The target is a ricin B lectin domain-containing protein from Bailinhaonella thermotolerans, and the sequence used here may represent a single domain of it.

Target sequence: MLVAAAGLGVLATTVVTTPSSAAPAKAGHGPYYYIIAGHSGRSLMAETRWTPDGPGVLQAGGNDASHHWRVLNWGHAVVLVNRHTGLCATVPLGDDRRVRQERCDTGVLIRERATWRVESPRALWAGRYQHFRSYYNGDCMDVYGKSRRKFKIVQHFPCHGDWNQRFRLVRVPGT

Starting binder, a 65-residue minibinder: MDNSTYSKYSSKAIRKFLIHILRKHFGGKSKELEKILEKTDNSEKMLKLFDLFIEKMGFTPFKYK

Predicted complex (target, then binder):
């Protein structure tokens, strides 16, 4: 379900200009997107196996539902919900450097950790590369070690200018 | 608040997070709660105290810029 702060923190003003999913926020339907890493051209995948620290996000390159993301957008803010897991890409608490998946609907506390800032909403929907920066701690989404190989960890890391911190959306055909 | 989502985190990590949020969004208005959280070692209690504070303050969703 949407993490969407539908109705948002602003009086009755609905500042969202895009109908993030034309339907009234119905789960399970499109549109969905691949998230493509700039340095490798690979799509991001949700880990589907349970782990004690929670499933993470990987640079992979497949095309099944674990590689599909619903993108909720309000102004500069985006929330990334995985089609397969239903979980949100989230900055975890503590010293965990990985981007993890957590439930999207656990109140106002999760929103900041699951919300990423893009510099340009126009560039986002035009499929151009840019940083996805955490509203929680200011780190950028980052492919560990600038690796071009499959199944490498996606982490949150201080923002820099390299392409392993730049991502773009590509619509999943047929959604 | 859904405590099951936070069960994987230590009480120390939860305390640090809640104090971060309180300072970020409430400034000095949360100082009394912050002091209580520093002395609380029970995650469920911390989360409940936080929820009560949020409800009392009428907290609205974060504004995105």
């Amino acid at each position: 379900m949407l993490v969407a702060a539908a109705g948002l923190g602003v009086l009755a003003t609905t500042v969202v200009t895009t109908p993030s999913s034309a339907a009234p926020a119905k789960a399970g339907h499109g549109p969905y997107y691949y998230i493509i890493a700039g340095h490798s051209g690979r799509s991001l995948m949700a880990e589907t196996r349970w782990t004690p620290d929670g499933p993470g996000v990987l640079q992979a390159g497949g095309n099944d539902a674990s590689h599909h993301w619903r993108v909720l957008n309000w102004g500069h803010a985006v929330v990334l919900v995985n089609r397969h897991t239903g979980l949100c890409a989230t900055v975890p608490l503590g010293d965990d450097r990985r981007v993890r998946q957590e439930r999207c609907d656990t109140g106002v506390l999760i929103r900041e950790r699951a919300t990423w800032r893009v510099e340009s909403p126009r560039a986002l929907w035009a499929g151009r590369y840019q940083h996805f920066r955490s509203y929680y701690n200011g780190d950028c989404m980052d492919v560990y070690g600038k690796s071009r190989r499959k199944f490498k960890i996606v982490q949150h890391f201080p923002c820099h200018g390299d392409w392993n911190q730049r991502f773009r959306l590509v619509r999943v055909p047929g959604t | 608040m859904d405590n099951s989502t936070y069960s994987k985190y230590s009480s120390k990590a939860i305390r640090k997070f809640l104090i971060h949020i309180l300072r970020k969004h409430f400034g000095g208005k949360s100082k009394e709660l912050e002091k209580i959280l520093e002395k609380t070692d029970n995650s469920e209690k911390m989360l409940k105290l936080f929820d009560l504070f949020i409800e009392k303050m009428g907290f609205t969703p974060f504004k995105y810029k």

The site centres on a short target helix, Leu109 to Ala114, which mixes hydrophobic side chains with the charged Arg111, Glu112 and Arg113. Around it lie loops bearing Leu93, Val108, Tyr135 and Tyr136, and strands bearing Trp74, Ala77, Val79 and Glu102. All structures and effects on binding described here come from a predictive model, not from experiment.

Each mutant is compared with the parent sequence, meaning the best design up to that point. Residues numbered above 65 belong to the target, and the others belong to the binder unless marked otherwise.

The I21V mutant leaves predicted affinity about the same. Ile21, in the binder's second helix, only grazes Glu112, whereas the shorter valine rests against Leu109. The new hydrophobic contact brings no clear benefit, and the change is not kept.

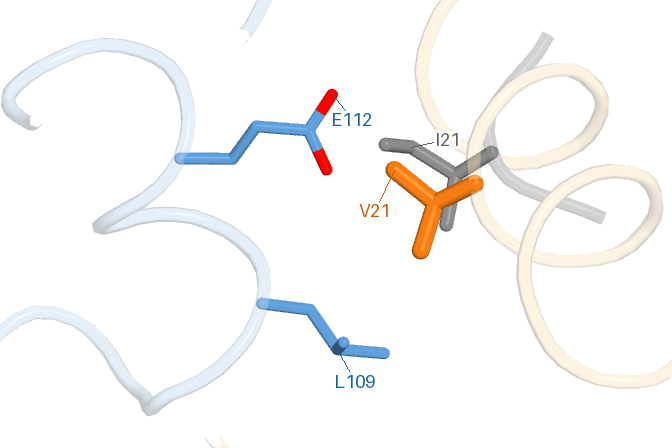
I21V near target Leu109 and Glu112, with the old side chain in gray, the new one in orange and target residues in blue. Here and below, any dashes link polar atoms that lie close in one sampled model; the text counts only contacts that most of the models share.

With F62H, the modelled interaction is essentially unchanged. Phe62, in the binder's C-terminal loop, lies against Glu112, while histidine meets Trp74 instead. Tyr9 gains a hydrogen bond to the Leu93 backbone, and Pro61 reaches Val108. A more polar ring thus seems acceptable here, but the parent sequence stays.

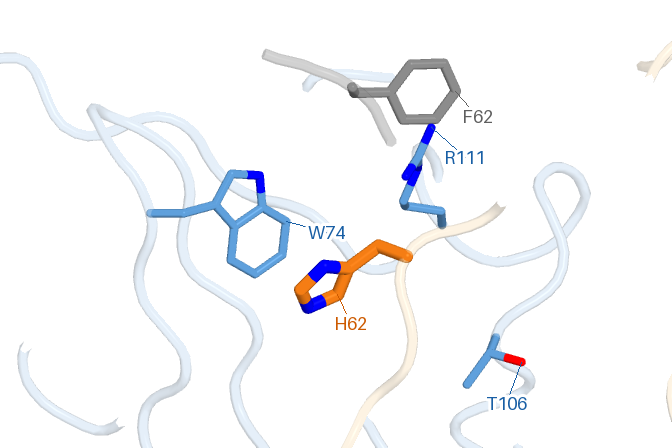
F62H with target Trp74, Thr106 and Arg111, the old binder overlaid on the new pose.

P61I yields a comparable predicted binder. The loop residue Pro61 sits against Arg111, but isoleucine finds no consistent partner. The binder also moves, and Phe59 leaves Val108. Both contacts appear dispensable in this setting, and the change is set aside.

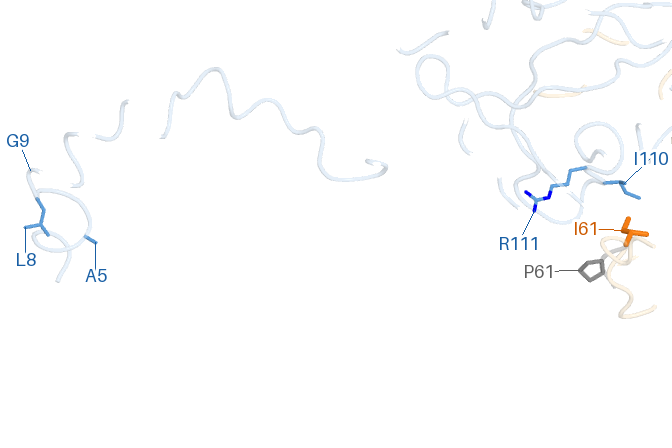
P61I with target Ala5, Leu8, Gly9, Ile110 and Arg111.

The F50Y mutant is predicted to bind much more tightly. In the binder's fourth helix, Phe50 contacts Leu109, whereas tyrosine lies against Val108, and the binder settles into a new position. Phe17 now also reaches Val108, Tyr64 meets Trp74, and Tyr9 donates or accepts a hydrogen bond at the Leu93 backbone. In exchange, Tyr6 loses Leu93 and its hydrogen bond to Arg113, and Tyr9 leaves Pro92. The added hydroxyl has no evident bonding partner on the target, so the gain may come from the overall reseating. This mutant becomes the parent sequence.

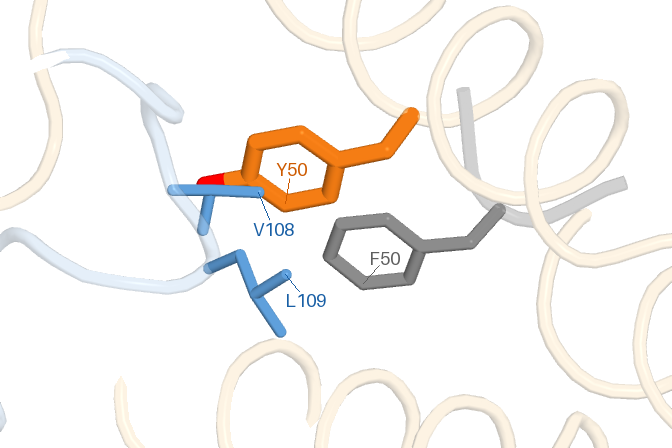
F50Y beside target Val108 and Leu109.

Predicted affinity decreases sharply with F62D. In this parent, Phe62 lies across Arg111 and Glu112, while aspartate only brushes Arg111 and the target's Thr13. The binder is displaced, breaking the salt bridge from Lys8 to Glu102 and the contact of Tyr64 with Ala77. Aspartate probably fits poorly because it lacks a ring to cover these side chains and brings negative charge near Glu112. The change is dropped.

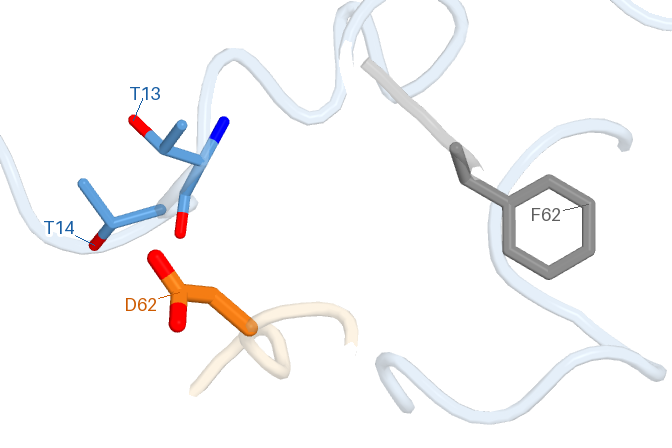
F62D with target Thr13 and Thr14, the old binder overlaid on the new pose.

F17D makes a far poorer predicted binder and is discarded. From the second helix, Phe17 occupies a largely hydrophobic patch formed by Leu93, Val108, Leu109, Arg113 and Tyr136. With aspartate, the model cannot place the binder reliably, so no new contacts can be read. Losing the ring and introducing a charge among nonpolar groups are both likely to be costly.

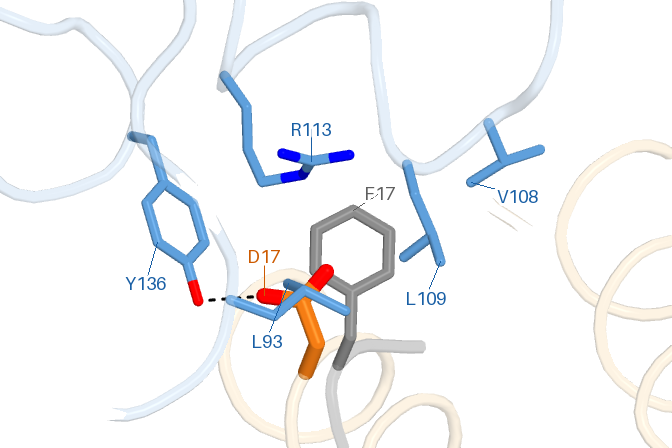
F17D with target Leu93, Val108, Leu109, Arg113 and Tyr136.

Y64F has no appreciable effect on the modelled interaction. Near the binder's C-terminus, Tyr64 contacts Trp74, Ala77, Thr115 and Tyr135. As the binder adjusts its position, phenylalanine trades Trp74 for Arg111 and Glu112 and retains the rest. The hydroxyl appears unnecessary, though removing it offers nothing, and tyrosine stays.

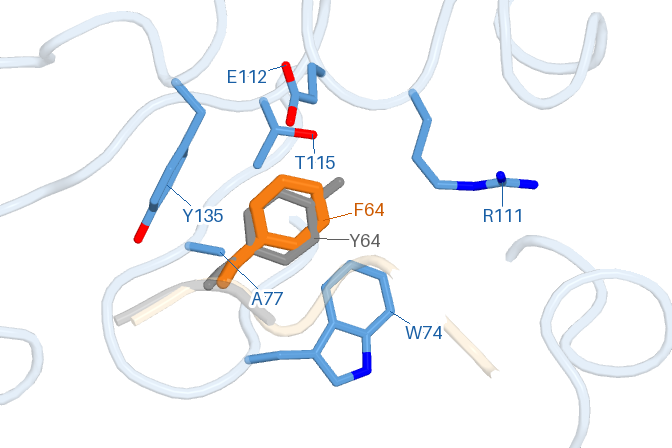
Y64F among target Trp74, Ala77, Arg111, Glu112, Thr115 and Tyr135.

The Y64W mutant is predicted to bind about as tightly as the parent sequence. Tryptophan keeps Ala77, Thr115 and Tyr135 and exchanges Trp74 for Arg111, while Lys8 draws against Glu102. There seems to be room for a larger ring but no reward for it, and the change is not adopted.

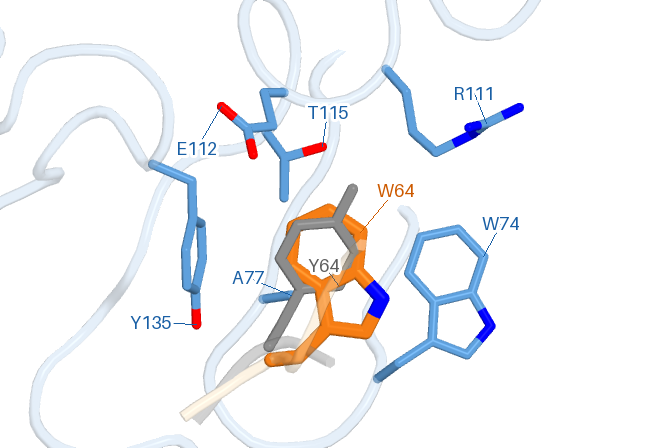
Y64W among target Trp74, Ala77, Arg111, Glu112, Thr115 and Tyr135.

With F17A, the modelled interaction gets much weaker. Alanine retains only Leu93 from the patch that phenylalanine covers. The binder repositions, bringing Tyr9 to Pro92 and His20 against Tyr136 with a hydrogen bond to its backbone, while the backbone bond from Lys65 to Arg117 is lost. Since alanine is uncharged, the result suggests that losing the large nonpolar surface is damaging in itself. Phe17 is retained.

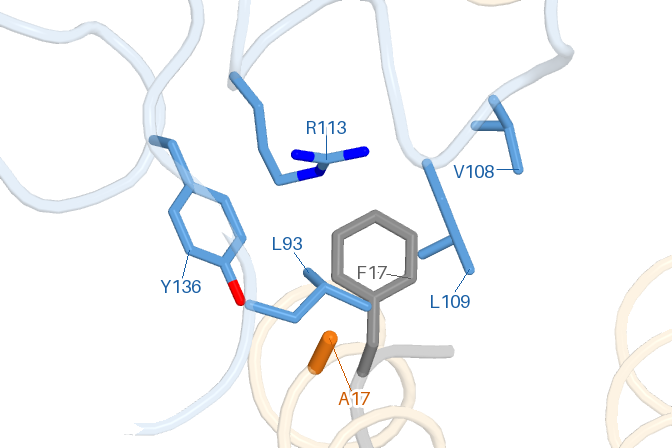
F17A with target Leu93, Val108, Leu109, Arg113 and Tyr136.

The K24E mutant is predicted to bind far more weakly. Lys24, in the second helix, forms a salt bridge with Glu112 and a hydrogen bond to the Tyr135 backbone. The glutamate version has no dependable modelled placement. Charge reversal plausibly turns attraction to Glu112 into repulsion, and it also removes a hydrogen bond donor. Lysine remains in place.

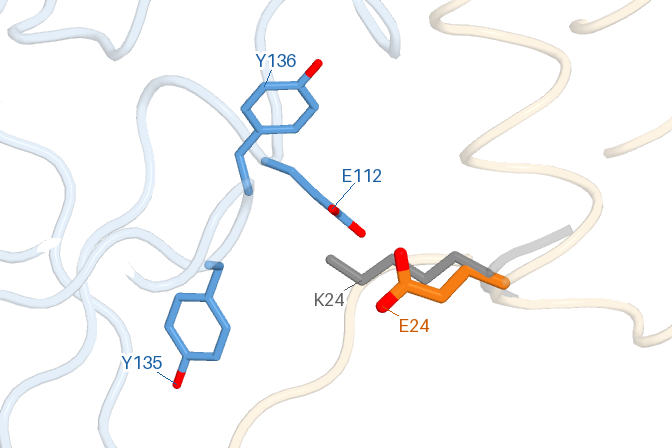
K24E with target Glu112, Tyr135 and Tyr136, the mutant overlaid on the earlier design's pose.

Predicted affinity holds steady with Y64V. Valine keeps Trp74 but gives up Ala77, Thr115 and Tyr135, and the backbone of Lys65 no longer bonds to Arg117. The contacts do not explain why this costs so little. Together with the phenylalanine and tryptophan mutants, it suggests that position 64 accepts hydrophobic side chains of very different sizes. The parent sequence is unchanged.

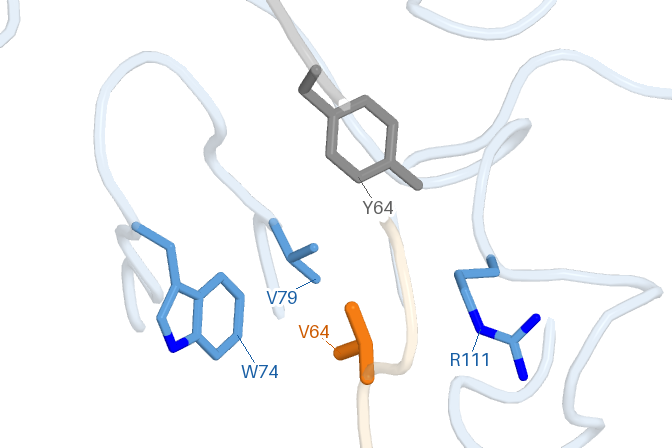
Y64V with target Trp74, Val79 and Arg111, the old binder overlaid on the new pose.

I14V produces an equivalent predicted binder. At this position in the second helix, both isoleucine and valine make only glancing contact with Leu109, and the one gain elsewhere is closer contact between Lys8 and Glu102. The missing carbon apparently matters little, and the change is not carried forward.

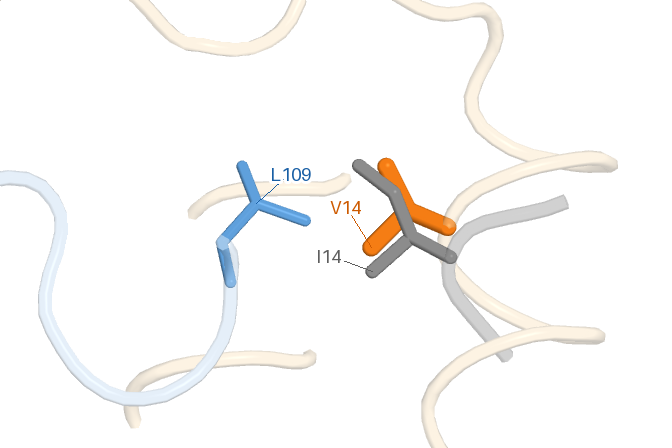
I14V beside target Leu109.

For A13Y, predicted affinity decreases steeply. The binder's Ala13, in the second helix, just reaches Leu93, whereas tyrosine presses against Leu93 and Gly94. The binder moves, His20 contacts Tyr136 and bonds to its backbone, and Lys24 lies closer along Glu112. These added contacts do not account for the loss, but a bulky ring may keep the helix from sitting well against the Leu93 loop. Alanine is kept.

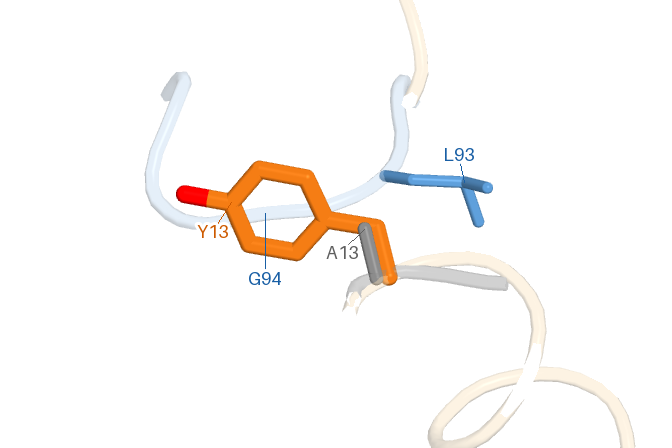
A13Y with target Leu93 and Gly94, the old binder overlaid on the new pose.

I21V, now made in the parent sequence carrying F50Y, is a poorer predicted binder. Ile21 lightly touches Val108 and Glu112, while valine keeps only the light contact with Val108, and Tyr6 picks up Thr106. Such small differences explain little, although the reseated binder may depend more on isoleucine's extra length. A change that is neutral in one background can evidently carry a cost in another, and this one is dropped.

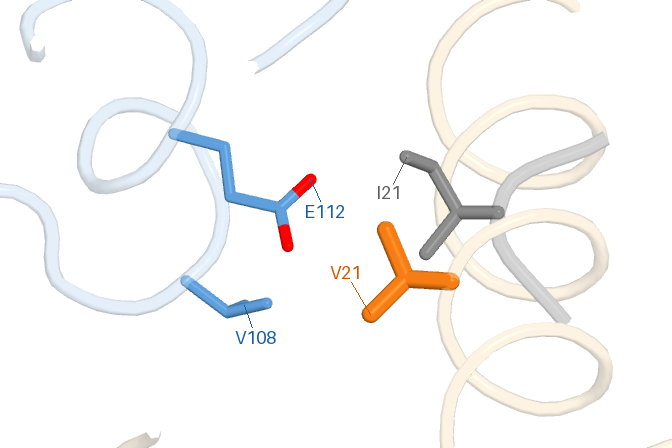
I21V near target Val108 and Glu112.

With K65M, the modelled interaction gets stronger. The binder's terminal Lys65 engages the target through backbone hydrogen bonds to Arg117 and Tyr135. Methionine instead nestles among Val79, Cys104, Ile110, Arg111 and Ala114, and His20 gains contact with Tyr136. A flexible, uncharged side chain probably suits this mostly nonpolar pocket better than lysine does, especially with the positive Arg111 alongside. The change joins F50Y in the new parent sequence.

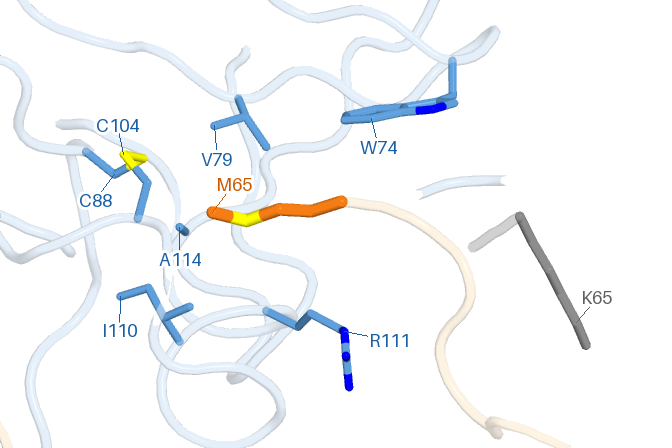
K65M with target Trp74, Val79, Cys88, Cys104, Ile110, Arg111 and Ala114, the old binder overlaid on the new pose.

F62D, repeated in this background, is predicted to bind much more weakly. Phe62 now spans Arg111, Glu112, Thr115 and Tyr135, whereas aspartate holds no lasting contact. The binder changes position and Tyr64 comes away from Trp74, Ala77 and Thr115, with only a closer approach of Lys24 to Glu112 in return. The ring at position 62 may therefore help hold the neighbouring loop against the target, and it is retained.

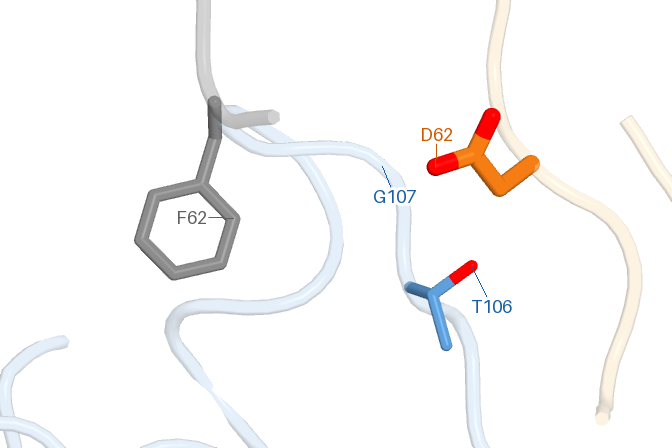
F62D with target Thr106 and Gly107, the old binder overlaid on the new pose.

The A13D mutant is a considerably poorer predicted binder. Aspartate lies against Leu93, which alanine only skims. Leu18 gains Val108 and His20 bonds to the Tyr136 backbone, but His25 loses its close contact with Glu112, and Met65 leaves Cys104 and Ile110. A carboxylate is a poor neighbour for leucine, and because tyrosine also fares badly here, limited space may be the shared cause. The change is discarded.

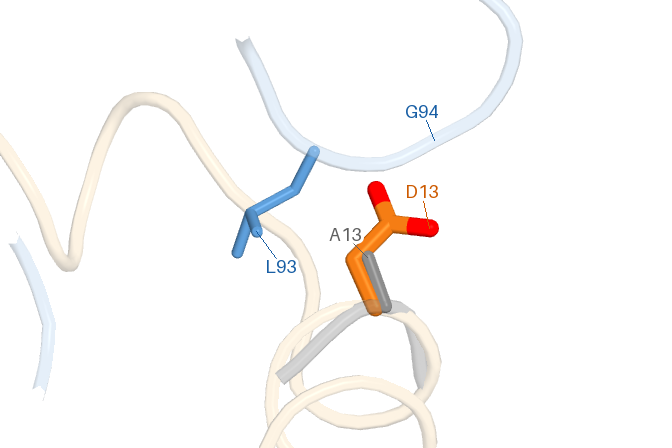
A13D with target Leu93 and Gly94, the old binder overlaid on the new pose.

Predicted affinity decreases with F17G. Glycine has only faint contact with Leu93, Leu109 and Tyr136, and none with Val108 or Arg113. In the rearranged complex, Tyr6 meets Leu93, Lys16 forms a salt bridge with Asp95, and His20 bonds to the Tyr136 backbone. Meanwhile, Tyr64 loses Ala77, and Met65 loses Ile110 and Arg111. The penalty is milder than for alanine or aspartate, though the parent differs, and it again points to a need for the large hydrophobic ring. Phenylalanine stays.

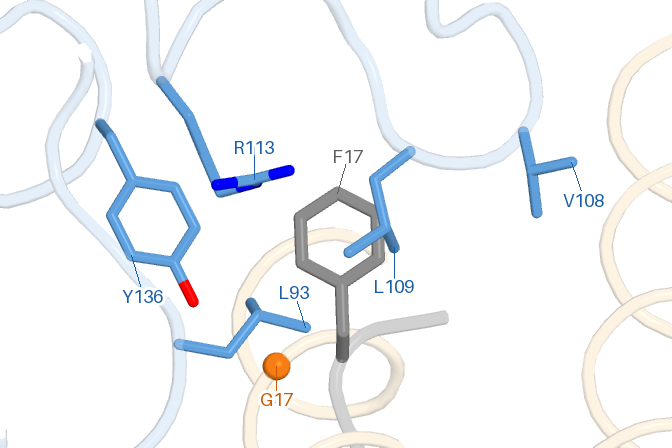
F17G with target Leu93, Val108, Leu109, Arg113 and Tyr136.

The best design overall is F50Y/K65M. It is predicted to bind far more tightly than the starting binder, and its interface is modelled with confidence.

Final sequence: MDNSTYSKYSSKAIRKFLIHILRKHFGGKSKELEKILEKTDNSEKMLKLYDLFIEKMGFTPFKYM

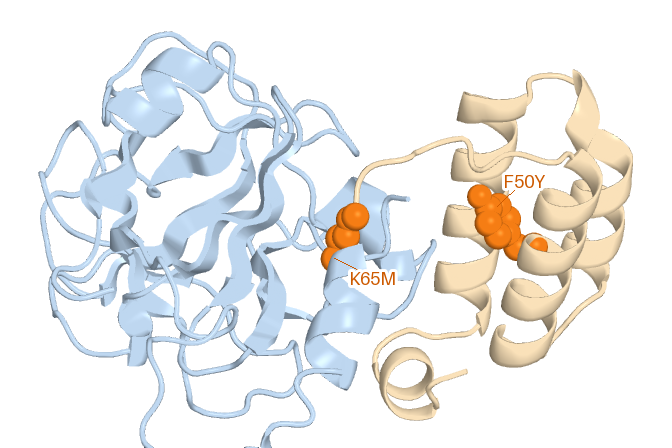
The final complex, with the target in pale blue, the binder in pale orange and the side chains changed by F50Y/K65M as orange spheres.

Against this target, the predictions favor a binder that covers the hydrophobic surfaces on and around the short helix. They call for a large nonpolar ring at position 17 against Leu93, Val108, Leu109, Arg113 and Tyr136, tyrosine over phenylalanine at position 50 beside Val108, and methionine over lysine at position 65 in the pocket lined by Val79, Cys104, Ile110 and Ala114. They also favor lysine at position 24 opposite Glu112, a ring at position 62 over Arg111 and Glu112, a small alanine at position 13 and, once Tyr50 is present, isoleucine at position 21. Lys8 and Tyr9 add polar contacts with Glu102, although neither is tested directly. Positions 14, 61 and 64 tolerate the hydrophobic replacements tried. The changes to avoid, according to the model, are acidic side chains at positions 13, 17, 24 and 62, added bulk at position 13, and small residues in place of Phe17.